A patch of hydrophobic side chains ringed by charges of both signs poses a double problem: a binder must cover the nonpolar surface while compensating the polar groups it takes away from water. The helices and adjoining loops of a DUF86 domain-containing protein presented such a site to a nanobody. All structures and outcomes described here were computed, and none was measured experimentally.

Target sequence: MKNDIVYIKHIIDSIEKIESYTDQLGKEGFIKSGLIQDAVIRNLEIIGEATKNISIEFRKEHQGIPWRNMAGLRDVLIHDYFGVDLEIVWNVVEKELSKVKIELIDLI

Starting nanobody: EVQLVESGGGLVQAGGSLGLSCSASGLSFIFYDMGWYRQAPGKQREFVARIEGDGSTNYADTVKGRFTISRDNAKNTVYLQMNSLKPEDTAVYYCSSRRGGGPDYWGQGTLVTVSS

Structure prediction before any mutation:
């Protein structure tokens, strides 16, 4: 339980890094930059792993947050090294990370 | 905002097959569990199938072995393949989405009629 807050802070930190890396970039810029792609994908992996370490009890108390989808993020996006769909990665960055960050900030 | 649009409904003979699709907008699909429900005239809406962001599926007993749910995360689309259709499968079929334990969002529905 005390460790849950530590992992939530790690997730927030990784989201903020992704936001920084992609600030002002847009989809076209993301698709063209392998360096930024690698940095974003690495932080999405960190988010997934940190989510797996959050206790089941904590997740049950905050069921509005899509914990299972976050924990599976690596397996969906990054499981196949040559099969990573950059469109799906960008969709997560564009549409979900700020929502998740706000929800997580409310927990700490 | 989340919008769900179903398509593929129509008239089909008993024993036939029909494929439904549901396009989602306003969401990142992998963060949502997607599903199908149906409502026959005069009855309550009932669960048909669900597919989670990780691809895990769950089916109502009445459709197991006949219906297959799938998703294409790149296209933000969920599908329901319906085989061996029976007259009792006649209903309006609704696409649903849910983020975590939050509220369900619903499409407008698509009518499937199975004639004998």
């Amino acid at each position: 339980m005390k460790n849950d807050i530590v992992y939530i802070k790690h997730i927030i930190d990784s989201i903020e890094k992704i936001e920084s890396y992609t600030d002002q970039l847009g989809k076209e810029g993301f698709i063209k930059s392998g360096l930024i792609q690698d940095a974003v994908i690495r932080n999405l992996e960190i988010i997934g792993e940190a989510t797996k370490n959050i206790s089941i009890e904590f997740r049950k108390e905050h069921q509005g947050i899509p914990w299972r989808n976050m924990a599976g993020l690596r397996d969906v996006l990054i499981h196949d090294y040559f099969g990573v769909d950059l469109e799906i990665v960008w969709n997560v960055v564009e549409k979900e990370l700020s929502k998740v960050k706000i929800e997580l900030i409310d927990l700490i | 905002e989340v919008q769900l649009v179903e398509s593929g409904g129509g008239l089909v003979q008993a024993g036939g097959s029909l494929g439904l699709s549901c396009s989602a907008s306003g969401l990142s699909f992998i963060f949502y569990d997607m599903g199908w429900y149906r409502q026959a005239p005069g009855k309550q809406r009932e669960f048909v199938a669900r597919i989670e962001g990780d691809g895990s599926t769950n089916y109502a007993d009445t459709v197991k072995g006949r219906f297959t749910i799938s998703r294409d995360n790149a296209k933000n689309t969920v599908y329901l393949q319906m085989n061996s259709l029976k007259p009792e499968d006649t209903a309006v079929y609704y696409c649903s989405s849910r983020r975590g334990g939050g509220p369900d969002y619903w499409g407008q529905g698509t009518l499937v009629t199975v004639s004998s």

In the starting model, Ile30 and Phe31 of the binder's CDR1 loop covered the patch. Binder Asp33 and Glu52 paired with target Arg68, while Arg99, in CDR3, paired with target Glu96 and Glu103. Each variant was made from the current lead and compared with it.

The first variant combined Gly26→Asp and Ser28→Pro. Gly26 had grazed target Lys99, and Ser28 had rested against target Glu96. Predicted binding was essentially unchanged, and the starting design remained the lead. Asp26 formed a salt bridge with target Lys95, Pro28 lay against Lys95 and Glu96, and binder Arg99 approached target Lys99. That meeting of like charges may have offset the new ion pair.

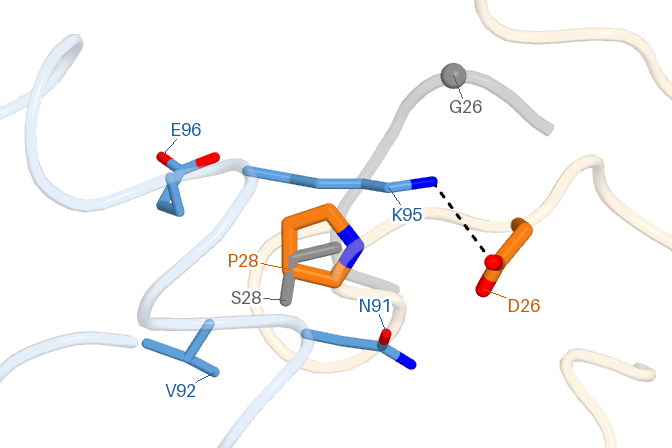
Gly26→Asp and Ser28→Pro near target Lys95 and Glu96, with old side chains gray, new ones orange and target residues blue. Dashes in these pictures mark polar contacts in a single prediction; only those that persist from model to model count as bonds in the text.

Ser28→Tyr and Gly100→Val replaced the serine beside target Glu96 and a glycine that skimmed the target's Gln63–Pro66 loop. Predicted affinity fell sharply. No reliable binding pose emerged, though either larger side chain may have crowded the interface.

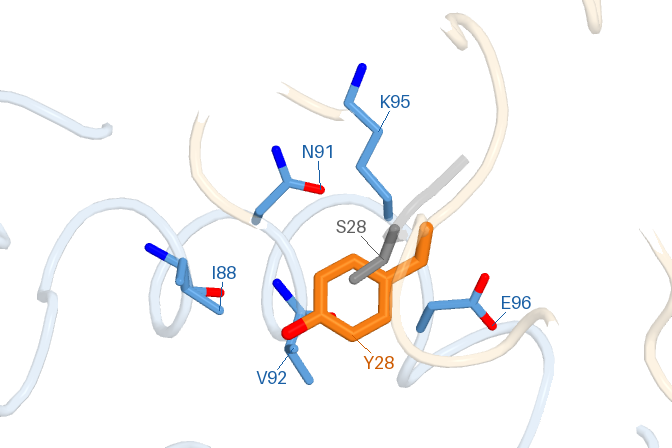
Ser28→Tyr, overlaid on the lead's pose, near target Val92, Lys95 and Glu96.

Arg98→Ser and Arg99→Tyr removed positive charge from CDR3. Arg98 had no consistent partner, whereas Arg99 lay against target Pro66 and bridged Glu96 and Glu103. The modelled interaction became much weaker. The binder could not be placed with confidence, and loss of the salt bridges was a likely contributor.

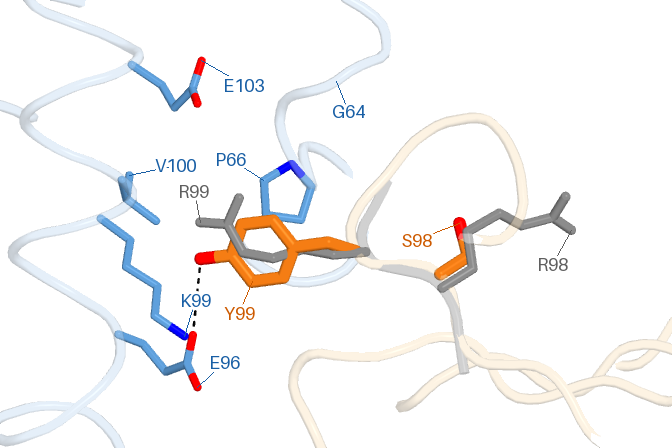
Arg98→Ser and Arg99→Tyr with target Pro66, Glu96 and Glu103.

Gly100→Pro and Gly102→Pro altered glycines in light contact with target Gln63 and Gly64. The pair was predicted to destabilize the complex greatly, leaving its geometry uncertain. Proline restricts the backbone and may have disturbed the main-chain hydrogen bond between the intervening Gly101 and target Gln63.

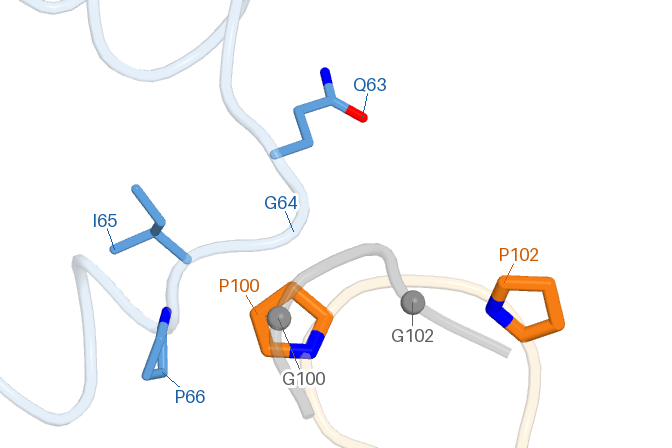
Gly100→Pro and Gly102→Pro beside the target's Gln63–Pro66 loop.

Asp33→Trp and Arg99→Pro replaced residues that paired with target Arg68 and with target Glu96 and Glu103, respectively. Predicted binding was severely reduced, with no dependable pose. Both edits removed ion pairs, so either could have been responsible.

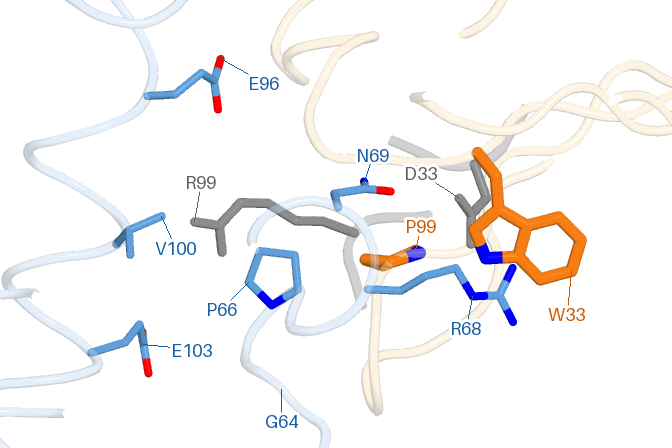
Asp33→Trp and Arg99→Pro with target Arg68, Glu96 and Glu103.

Arg99→Ile changed only the residue spanning target Pro66, Glu96 and Glu103. It was predicted to impair binding greatly. Although no new contacts could be assigned, the result suggested that a short, branched hydrocarbon could not replace arginine's reach and charge beside the glutamates.

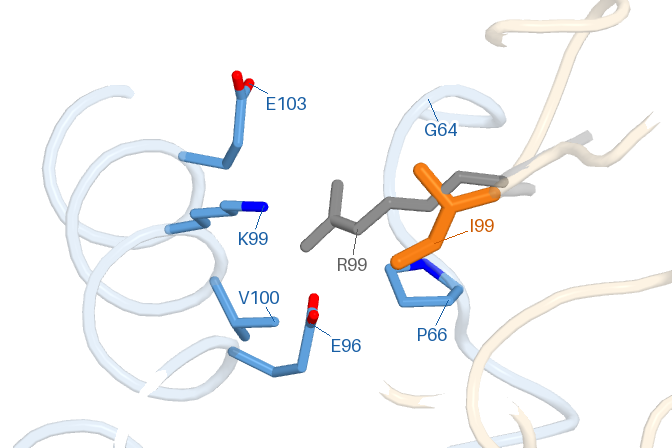
Arg99→Ile with target Pro66, Glu96 and Glu103.

Tyr32→Leu came with Asp33→Thr. Tyr32 had brushed target Asn69, Glu96 and Lys99, and Asp33 had paired with target Arg68. Predicted affinity rose, and this variant became the current lead. Leu32 only grazed target Asn69, but Thr33 hydrogen-bonded to it, as did the backbones of binder Phe31 and Gly53 in place of Ile30. Binder Glu52 lost its salt bridge to Arg68, and Arg99 neared target Lys99. Better hydrogen bonding around the Asn69 amide plausibly outweighed the lost ion pairs, although neither edit was tested alone.

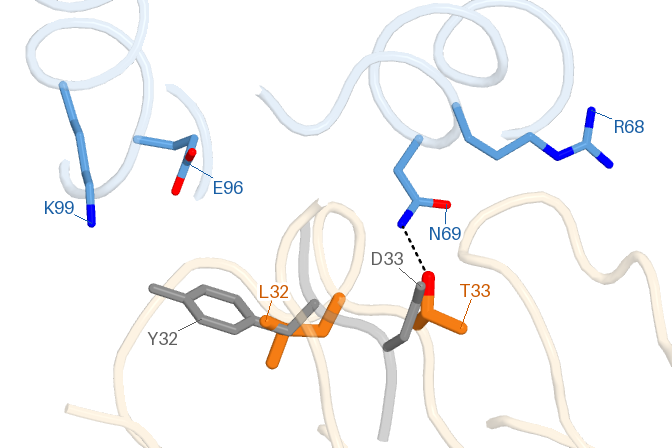
Tyr32→Leu and Asp33→Thr near target Arg68 and Asn69.

Phe31→Lys and Leu32→Arg followed. The phenyl ring had nestled among target Pro66, Met70, Leu73, Val92, Glu96 and Val100, while Leu32 just reached Asn69. The modelled interaction weakened drastically, and no trustworthy pose remained. Burying a charged lysine in that largely nonpolar hollow would probably be costly, though Arg32 may also have contributed.

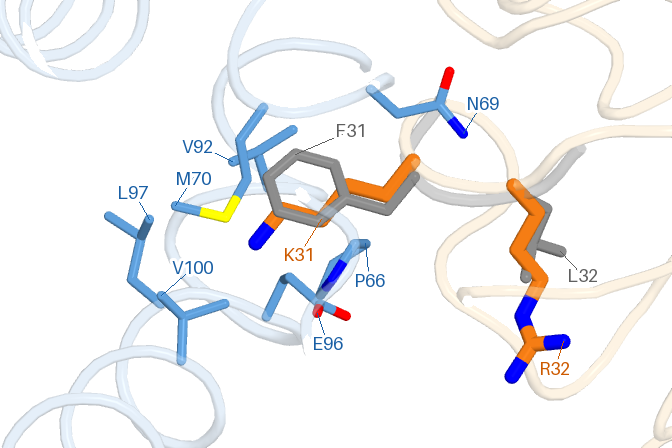
Phe31→Lys and Leu32→Arg, overlaid on the lead's pose, near target Asn69, Met70 and Val92.

Phe31→Tyr added a hydroxyl to the same ring, and Gly101→Phe changed the residue whose backbone bonded to target Gln63. Predicted binding dropped steeply. With the pose unresolved, a buried hydroxyl and a distorted CDR3 were both possible causes.

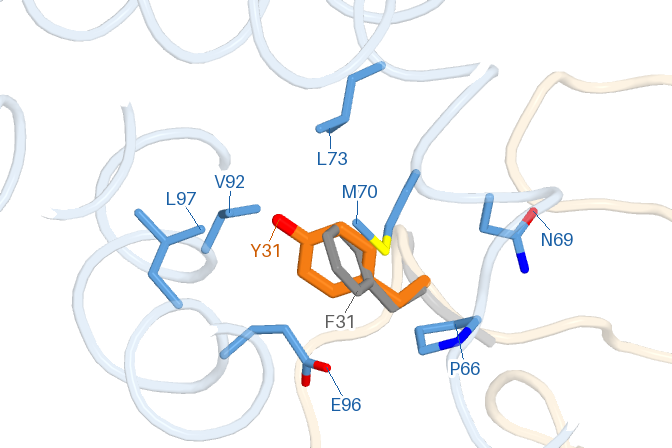
Phe31→Tyr, overlaid on the lead's pose, among target Met70, Leu73 and Val92.

Leu27→Thr and Glu52→Leu replaced a leucine that skirted target Lys95, Glu96 and Lys99 and a glutamate lying against target Arg68. Together they were predicted to destabilize the complex severely. The new contacts could not be established, but leucine may have suited the polar surroundings of Arg68 poorly.

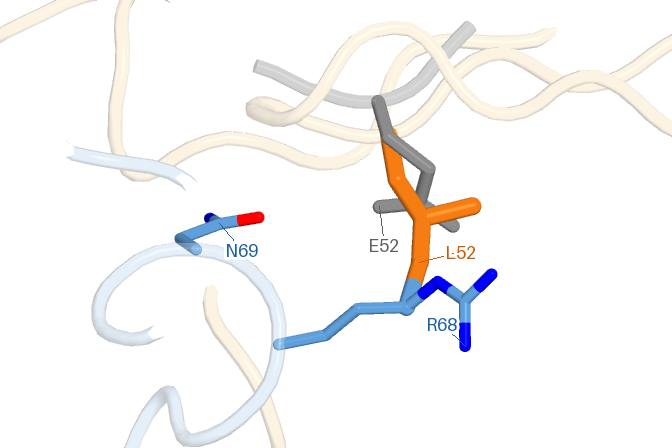
Glu52→Leu beside target Arg68 and Asn69.

Ser28→Gly removed a side chain that now only brushed target Asn91, Val92, Lys95 and Glu96. The modelled interaction got stronger, and the edit joined Leu32 and Thr33 in the current lead. Gly28 kept faint contact with Asn91, Lys95 and Glu96, which did not explain the gain. Glycine's backbone freedom may have let CDR1 settle more comfortably.

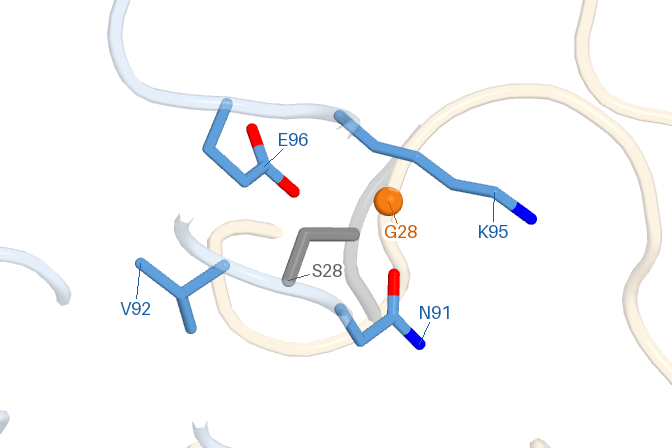
Ser28→Gly near target Asn91, Val92, Lys95 and Glu96.

Thr33→Asp and Gly100→Ser altered a hydrogen-bond partner of target Asn69 and a glycine bordering target Gln63, Ile65 and Pro66. Predicted affinity fell a long way, and the binder found no convincing position. Disrupted bonding to Asn69, a side chain at position 100, or both could have been the cause.

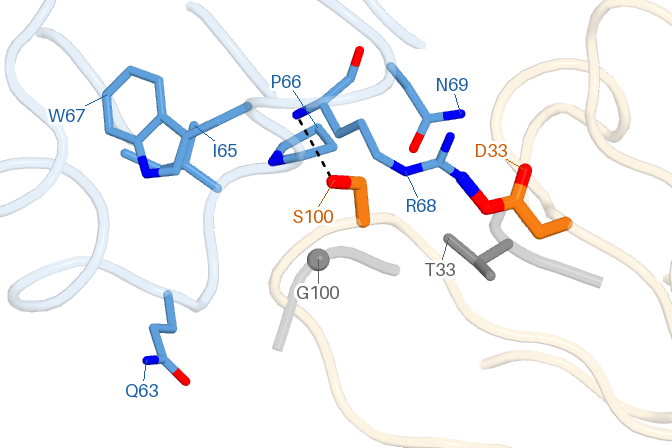
Thr33→Asp and Gly100→Ser with target Pro66, Arg68 and Asn69.

Phe31→Lys was next paired with Asp54→Asn. Phe31 had filled the hollow by target Met70 and Leu73, while Asp54 paired with target Arg68 close to the like-charged Asp75. Predicted binding was greatly reduced, with no reliable pose. Lysine burial was again a plausible penalty, now confounded with a lost salt bridge.

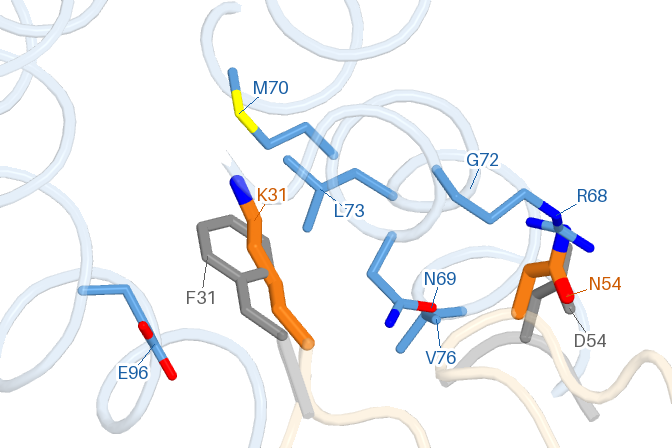
Phe31→Lys and Asp54→Asn, overlaid on the lead's pose, near target Arg68, Met70 and Leu73.

Phe29→Ala and Gly100→Phe changed a residue without lasting target contact and the glycine beside target Pro66. The variant was predicted to impair binding severely, and its placement was uncertain. Phe29 may have supported CDR1 from within, or position 100 may have lacked room for a ring.

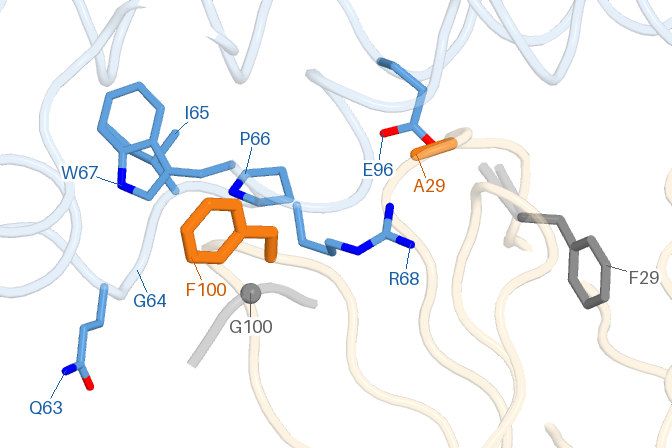
Phe29→Ala and Gly100→Phe, overlaid on the lead's pose, with target Gln63, Ile65 and Pro66.

Leu32→Ser and Thr33→Asp replaced residues that respectively grazed and hydrogen-bonded to target Asn69. The modelled interaction got weaker. Ser32 still grazed Asn69, binder Asp33 and Glu52 formed salt bridges with target Arg68, and the Phe31 backbone bonded to target Glu96. However, Glu52 lost a hydrogen bond to Asn69, and binder Asp54 and Ser56 lost their links to Arg68. The new ion pairs apparently displaced a more favorable polar network.

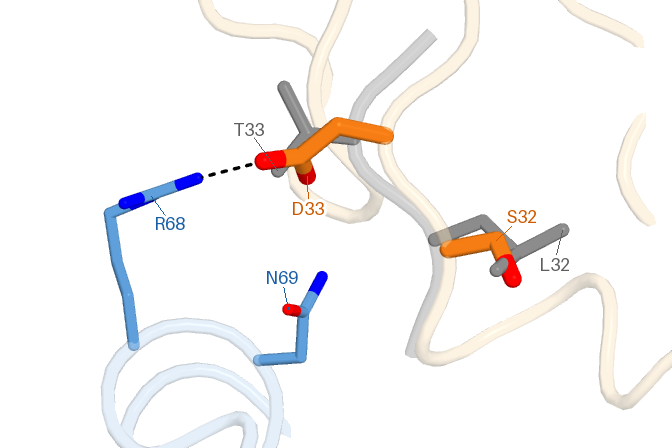
Leu32→Ser and Thr33→Asp beside target Arg68 and Asn69.

Phe31→Leu was combined with Leu32→His. In the current lead, Phe31 contacted target Pro66, Asn69, Met70, Leu73, Glu96 and Val100, while Leu32 scarcely met Asn69. Predicted binding improved, and both edits were kept. Leu31 gave up Pro66 and Val100 but retained the other contacts, including the backbone bond to Asn69. His32 hydrogen-bonded to target Glu96, and the binder's Leu27 backbone to target Asn91. Leucine probably preserved enough nonpolar packing while histidine added a polar partner, but their contributions were not separated.

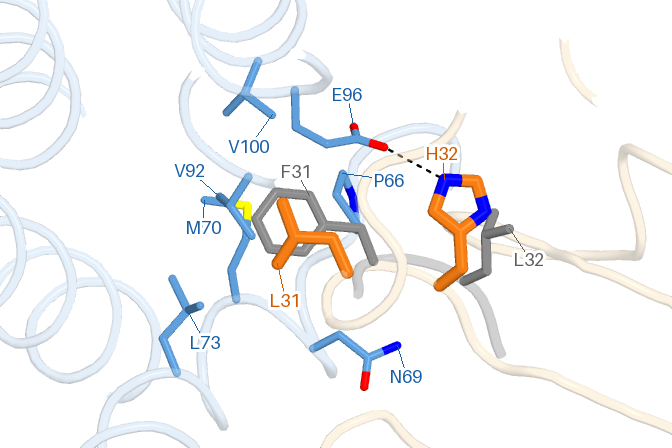
Phe31→Leu and Leu32→His among target Asn69, Met70, Leu73 and Glu96.

The best design overall carried Ser28→Gly, Phe31→Leu, Tyr32→His and Asp33→Thr. Its interface was modelled with confidence, and its predicted binding was far better than that of the starting nanobody.

Final sequence: EVQLVESGGGLVQAGGSLGLSCSASGLGFILHTMGWYRQAPGKQREFVARIEGDGSTNYADTVKGRFTISRDNAKNTVYLQMNSLKPEDTAVYYCSSRRGGGPDYWGQGTLVTVSS

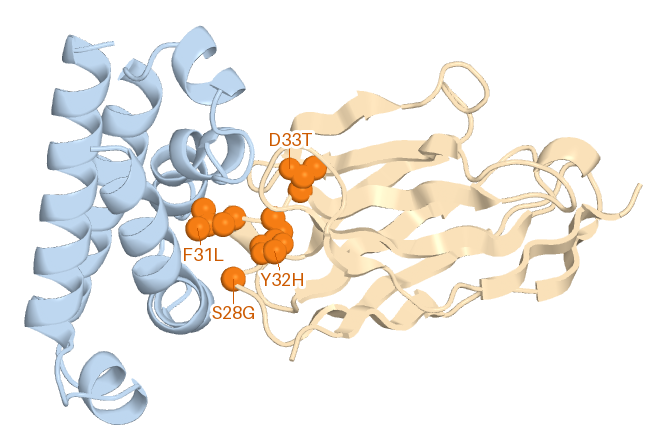
The final complex, with the target pale blue, the binder pale orange and side chains that differ from the start as orange spheres.

Taken together, the predictions favored a nonpolar center in CDR1, with binder Ile30 against target Leu73, Val76, Ile88 and Val92, and Leu31 against target Met70 and Leu73. Around it they favored matched polar groups: binder Thr33, Glu52 and nearby backbone for target Asn69, binder Asp54 and Ser56 for target Arg68, and binder His32 for target Glu96. Single edits supported glycine at binder position 28 and, at position 99, a long, positive side chain reaching target Glu96 and Glu103.

The predictions disfavored replacing Arg99 and, on the evidence of paired edits only, placing lysine or tyrosine at position 31, restoring aspartate at 33, or substituting the glycines at 100–102. Added salt bridges did not reliably raise predicted affinity, and were best avoided where they cost hydrogen bonds to target Asn69.